Interviewer: Which surface of the target does the binder cover?

Designer: A patch of helices and the neighbouring strands and loop on an HxlR family transcriptional regulator from Nitrososphaerota. The structures and outcomes here are all predictions, with no measured affinity behind them.

Interviewer: The target sequence is MIDFLVDGCKCCPIDNTFQIIGKKFTLHILRNMIILNQHHFNEFLDSIEGINPNTLSTRLKEMEKTGLIEKNIYNETPVRIEYTLTKKGKALQPILEEMAKFSTKFCCDDVFCDAKPRTFRQVYGSTFQL

The starting 70-residue minibinder is GKKREELIKEYRKQAEELISELSPKMREIGERLFEQNLGDEVLKNKSEKQIEKLFYGVKFFLSELKRSEQ

Predicted starting complex, target first:
């Protein structure tokens, strides 16, 4: 395994990234932050199918610990917690784009009601400023 | 009904207990959060499902306030 890597590598970079984003719901939370501009616990809880409050809480804490998101507590009106993407978290956007491109090209039967292919821009264009 | 009132009472009790565990400085934030999400006027026309979601948000927020004290 490690023998295919250049000297100085401690692990496979792909595996390292998988360890960061591979748990259920991590990429859904990132998708919603990037695509839907969501920042709050209850927004994620309402919009991510199948997630429960305890799992969401755990995932957000893990994402903060791995440096993907920042927690900001505002003692204003209203009092609130907002999560924002770090530079590291934002760097995952191209991965989401490639995931979407795969589905729009190879899985259009699964994704679109009319089973007709669409480009990434046709689906996400205004969100990603394509 | 009676189930709705029992749920509100239980949720408020749990939130108040969590707020009591905060430092005096953070307790002010916790009390504002409580009124903002679990106050009588806020809950007036909310369903049990909506109240449950408000409580989950409050519980999470209070947990994060407690964590920030450390």

That is our reference, the best design so far. What happens with binder Glu28 to Gln, Tyr56 to Trp and Phe61 to Met?

Designer: The variant ranks about level. In the binder's second helix, position 28 loses a marginal contact with target Asn75. In its fourth, Trp56 keeps target Pro53 but loses Leu45, while Met61 keeps Ile81 but loses Ile73, Val79 and Arg80. Binder Glu64 gains a hydrogen bond to target Tyr83. The lost packing may be dispensable, or offset.

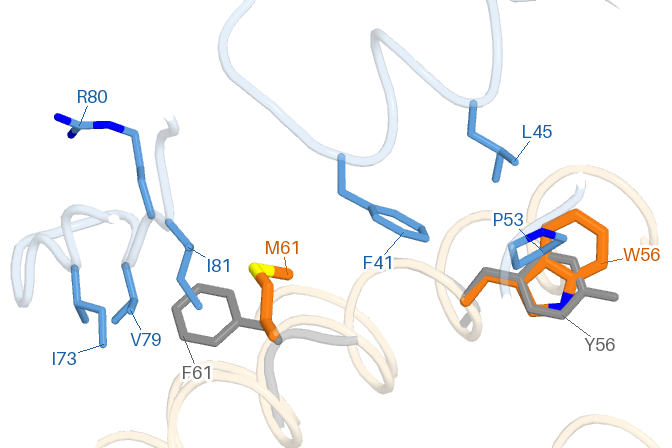
Binder Phe61 to Met and Tyr56 to Trp near target Pro53 and Ile81, with old side chains gray, new ones orange and target residues blue. Here and below, any dashes link polar atoms that lie close in one sampled model; the text goes by what most predictions agree on, which may be fewer bonds.

Interviewer: What about binder Glu64 to Met with Arg67 to Trp?

Designer: That ranks far worse. In the reference, these fourth-helix residues form salt bridges, binder Glu64 with target Lys71 and binder Arg67 with the target's own Glu64. The variant has no reliable placement, plausibly because neither replacement can pair with a charge.

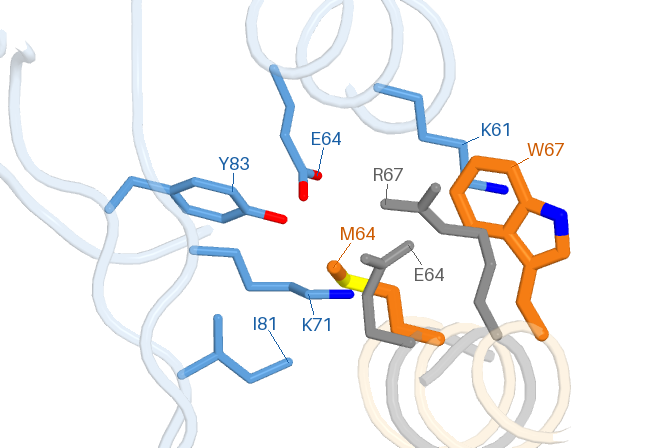
Binder Glu64 to Met and Arg67 to Trp, overlaid on the earlier pose beside target Lys61, Glu64 and Lys71.

Interviewer: And binder Phe61 to Asn with Ser68 to Glu?

Designer: This pair is superior by the score and becomes the reference. Asn61 touches only target Ile81, but Glu68 lies against target Ile73, which the serine just grazed, and adds a salt bridge to Lys71. Binder Leu65 also reaches target Ile81, while binder Lys53 and Glu64 lose some packing. The new charge pair is a likely contributor, though neither edit is tested alone.

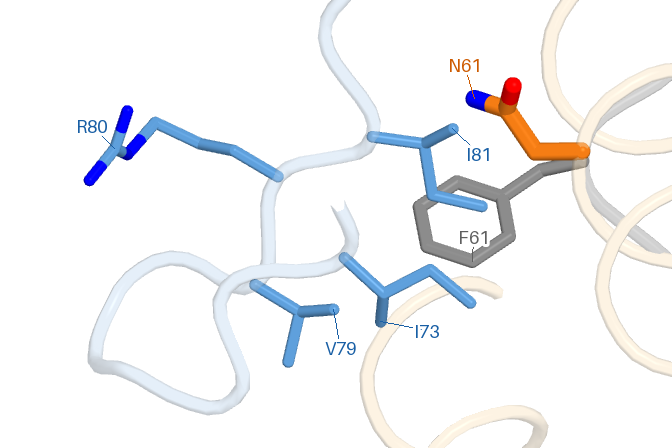
Binder Phe61 to Asn beside target Ile73, Val79, Arg80 and Ile81.

Interviewer: How do binder Ile29 to Tyr, Arg32 to Glu and Leu65 to Met fare?

Designer: They are expected to hurt badly. In the reference, Ile29 touches target Asn75, Arg32 hydrogen-bonds to the target loop at Asn75, Thr77 and the Glu76 backbone, and Leu65 covers target Ile73 and Ile81. The variant's position is uncertain. Glutamate cannot donate arginine's hydrogen bonds, but any of the edits could be responsible.

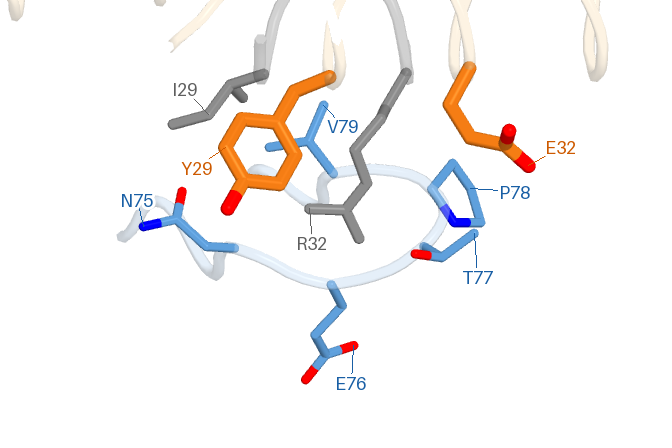
Binder Arg32 to Glu and Ile29 to Tyr beside target Asn75 through Val79.

Interviewer: Take binder Gln36 to Glu with Glu64 to Phe.

Designer: The variant is far inferior by the score, with no dependable pose. Gln36 had rested against target Pro78 and Val79, hydrogen-bonding to the latter's backbone. Binder Glu64 had bonded to target Lys71 and Tyr83. Phenylalanine offers neither a charge nor a polar tip, which may explain part of the drop.

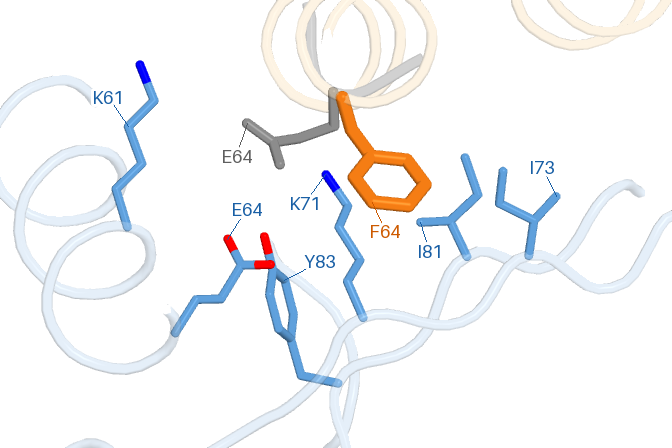
Binder Glu64 to Phe near target Lys61, Lys71 and Tyr83.

Interviewer: What comes of binder Tyr56 to Leu with Phe60 to Tyr?

Designer: The ranking is essentially unchanged, so the reference stays. Leu56 preserves the contacts with target Leu45 and Pro53. Tyr60 remains against target Phe41, Ser57 and Tyr83, loses Leu60 and adds a hydrogen bond to Tyr83. The backbone of binder Gly57 also bonds to target Asn42. These look like roughly even trades.

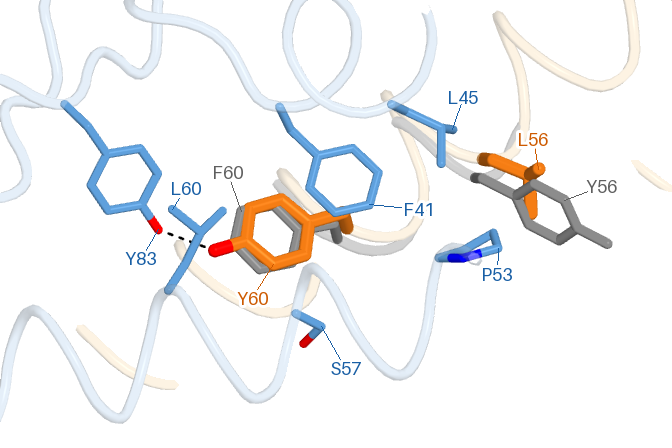
Binder Phe60 to Tyr and Tyr56 to Leu near target Phe41, Leu45, Pro53 and Tyr83.

Interviewer: And binder Tyr56 to Arg alone?

Designer: It ranks worse. Arginine keeps target Pro53 but loses Leu45. Tryptophan lost that contact too without an overall penalty, so the likelier problem is a charge on this nonpolar patch.

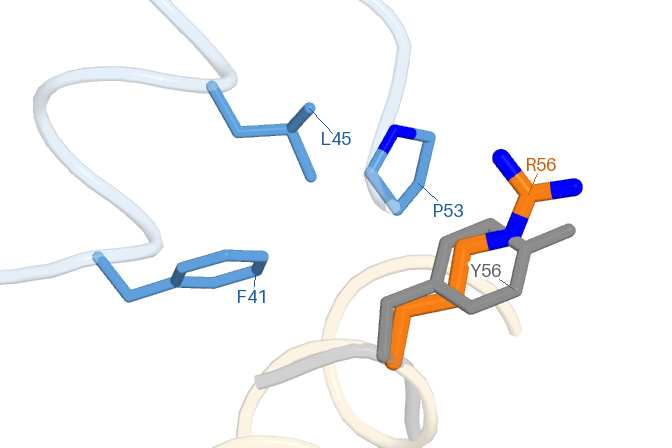
Binder Tyr56 to Arg beside target Phe41, Leu45 and Pro53.

Interviewer: Suppose the binder takes Tyr56 to Ala, Asn61 to Asp and Glu68 to Tyr.

Designer: Together they are expected to hurt. Ala56 reaches only target Pro53, Asp61 stays against target Ile81, and Tyr68 touches target Lys71 and Ile73 without the salt bridge. Reduced nonpolar cover, a charge beside isoleucine and the missing charge pair could each contribute.

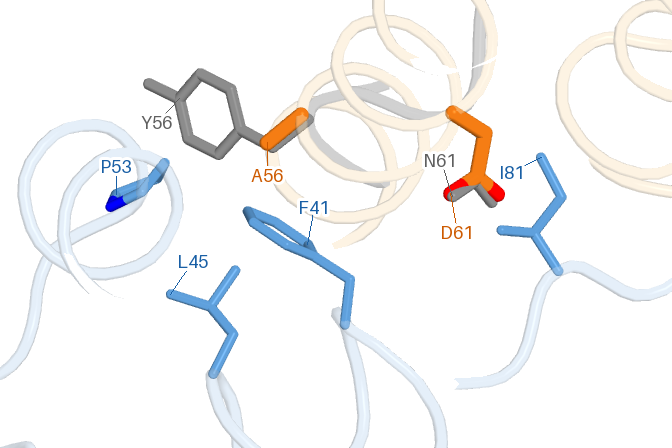
Binder Tyr56 to Ala and Asn61 to Asp near target Leu45, Pro53 and Ile81.

Interviewer: What does binder Glu68 to Arg do?

Designer: By the score it is far inferior. The glutamate paired with target Lys71 and touched Ile73, whereas the variant cannot be placed with confidence. Arginine would bring a positive charge to that lysine, so attraction probably turns into repulsion.

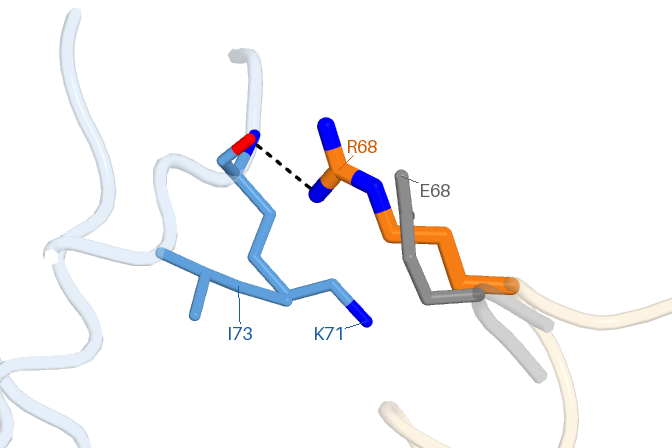
Binder Glu68 to Arg beside target Lys71 and Ile73.

Interviewer: And binder Arg67 to Ala?

Designer: This variant ranks worse. Arginine lay along target Lys61 and formed a salt bridge with target Glu64, while alanine makes no lasting contact. Those interactions apparently outweigh the cost of sitting near the positive target Lys71.

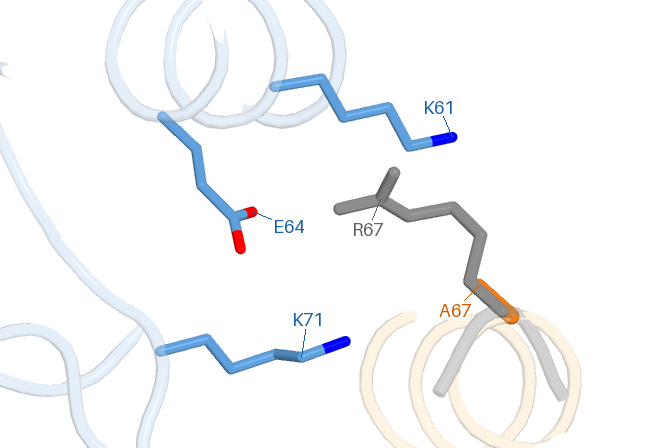
Binder Arg67 to Ala near target Lys61, Glu64 and Lys71.

Interviewer: How about binder Phe60 to His?

Designer: It is expected to help, and it joins the reference. Histidine keeps a ring against target Phe41 and Ser57 and adds hydrogen bonds to Ser57 and Tyr83. It loses some packing, including target Leu60, and binder Tyr56 loses target Leu45. A compact polar ring seems to suit a site lined with both aromatic surface and hydroxyls. Tyrosine, in its paired variant, bonded only to Tyr83.

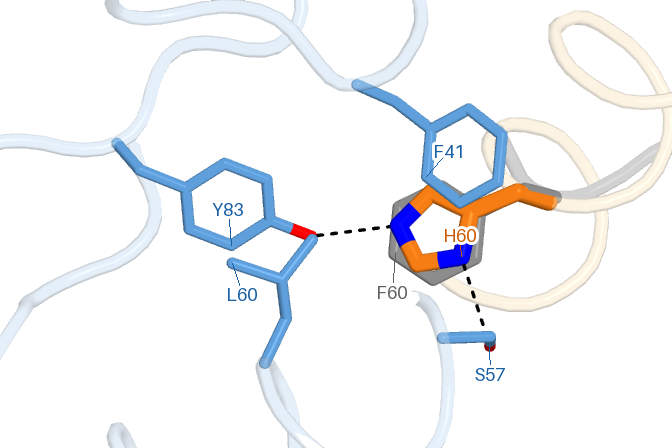
Binder Phe60 to His among target Phe41, Ser57, Leu60 and Tyr83.

Interviewer: Where do binder Glu64 to Trp and Leu65 to Tyr lead?

Designer: To a far worse ranking. Binder Glu64 had contacted target Lys61 and paired with Lys71, while Leu65 covered target Ile73 and Ile81. No trustworthy pose emerges, so the lost charge and crowding by large rings are only possible explanations.

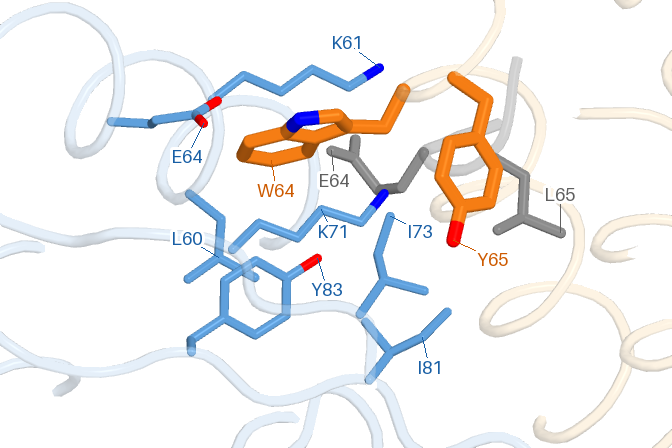
Binder Glu64 to Trp and Leu65 to Tyr near target Lys61, Lys71, Ile73 and Ile81.

Interviewer: Consider binder Leu33 to Lys, Lys53 to Leu and Glu64 to Asp.

Designer: The combination is expected to hurt greatly, and its placement is unresolved. Lys33 would put a charge where leucine met target Val79. Leu53 cannot maintain the salt bridge to target Asp46. Asp64 keeps its charge but may be too short for target Lys71. These effects cannot be separated.

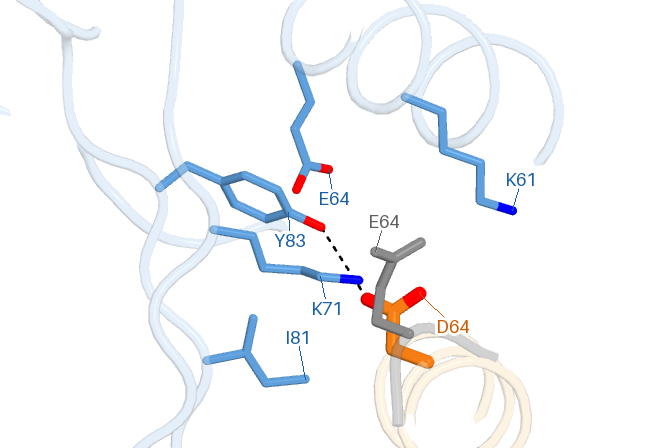
Binder Glu64 to Asp near target Lys61, Glu64 and Lys71.

Interviewer: What about binder Gln36 to Glu with Glu64 to Gly?

Designer: That ranks far worse. Glu36 retains target Pro78 and the bond to the Val79 backbone, with less packing. Gly64 keeps only a backbone hydrogen bond to target Lys71, and binder Leu65 loses target Ile81. The missing salt bridge is a plausible cause, and glycine can also destabilize a helix, but Glu36 may share the blame.

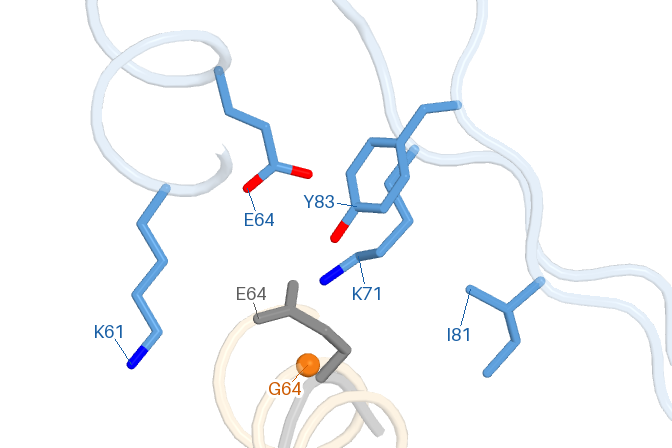
Binder Glu64 to Gly near target Lys61, Lys71 and Tyr83.

Interviewer: And binder Ser20 to Ala, Ile51 to Val and Leu62 to Val?

Designer: The variant ranks better and becomes the reference. Position 20 is in the first helix and the others are in the fourth. None has a steady target contact before or after, so contacts don't explain the gain. An effect on the binder's own fold is possible.

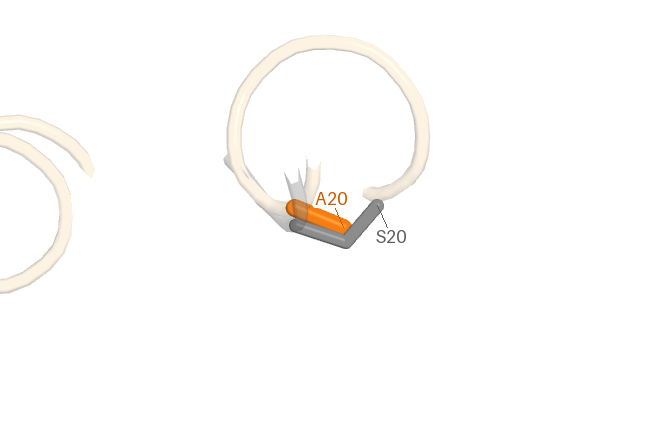
Binder Ser20 to Ala, with no target residue close enough to draw.

Interviewer: What happens with binder Gln14 to Lys?

Designer: By the score it is about equal, and it is not kept. Neither side chain at this first-helix position engages the target. Binder Glu64 gains a hydrogen bond to target Tyr83, with no evident benefit.

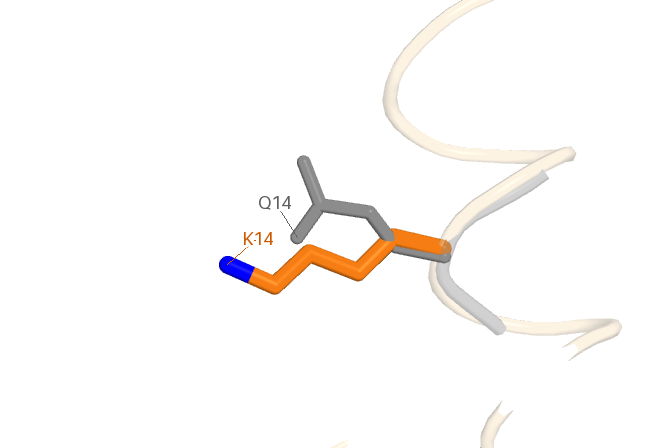
Binder Gln14 to Lys, with no target residue near enough to show.

Interviewer: Which design is best overall?

Designer: The one carrying Ser20 to Ala, Ile51 to Val, Phe60 to His, Phe61 to Asn, Leu62 to Val and Ser68 to Glu. It ranks far better than the start, with a confidently predicted interface.

Its sequence is GKKREELIKEYRKQAEELIAELSPKMREIGERLFEQNLGDEVLKNKSEKQVEKLFYGVKHNVSELKREEQ

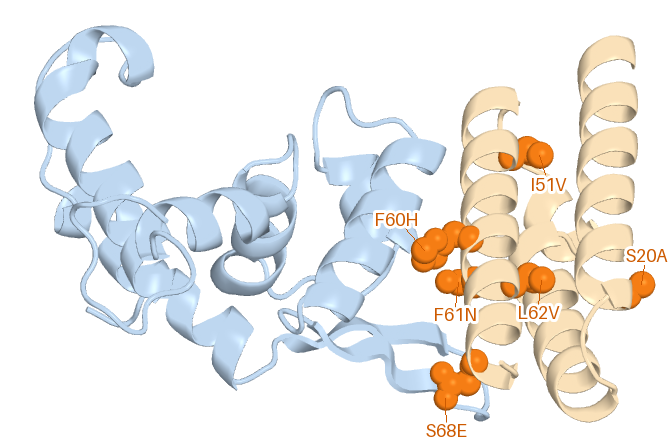
The whole final complex, with the target pale blue, the binder pale orange and side chains that differ from the start as orange spheres.

Interviewer: So what does this target want from a binder?

Designer: The predictions favor complementary charges along the binder's fourth helix: Glu64 and Glu68 facing target Lys71, Arg67 facing target Glu64, and Lys53 facing target Asp46. Single edits support positions 67 and 68, while the evidence for 53 and 64 comes from combinations.

They also favor histidine at binder position 60, bonding to target Ser57 and Tyr83, and an uncharged, sizeable side chain at 56 over target Pro53. Binder Leu65 covers target Ile73 and Ile81, and position 61 seems not to need a ring. From the second helix, binder Ile29, Arg32, Leu33 and Gln36 hold the target loop through nonpolar contact and hydrogen bonds, though none is tested alone.

The predictions argue against arginine at binder positions 56 or 68, trimming Arg67 to alanine, and combinations that replace binder Glu64.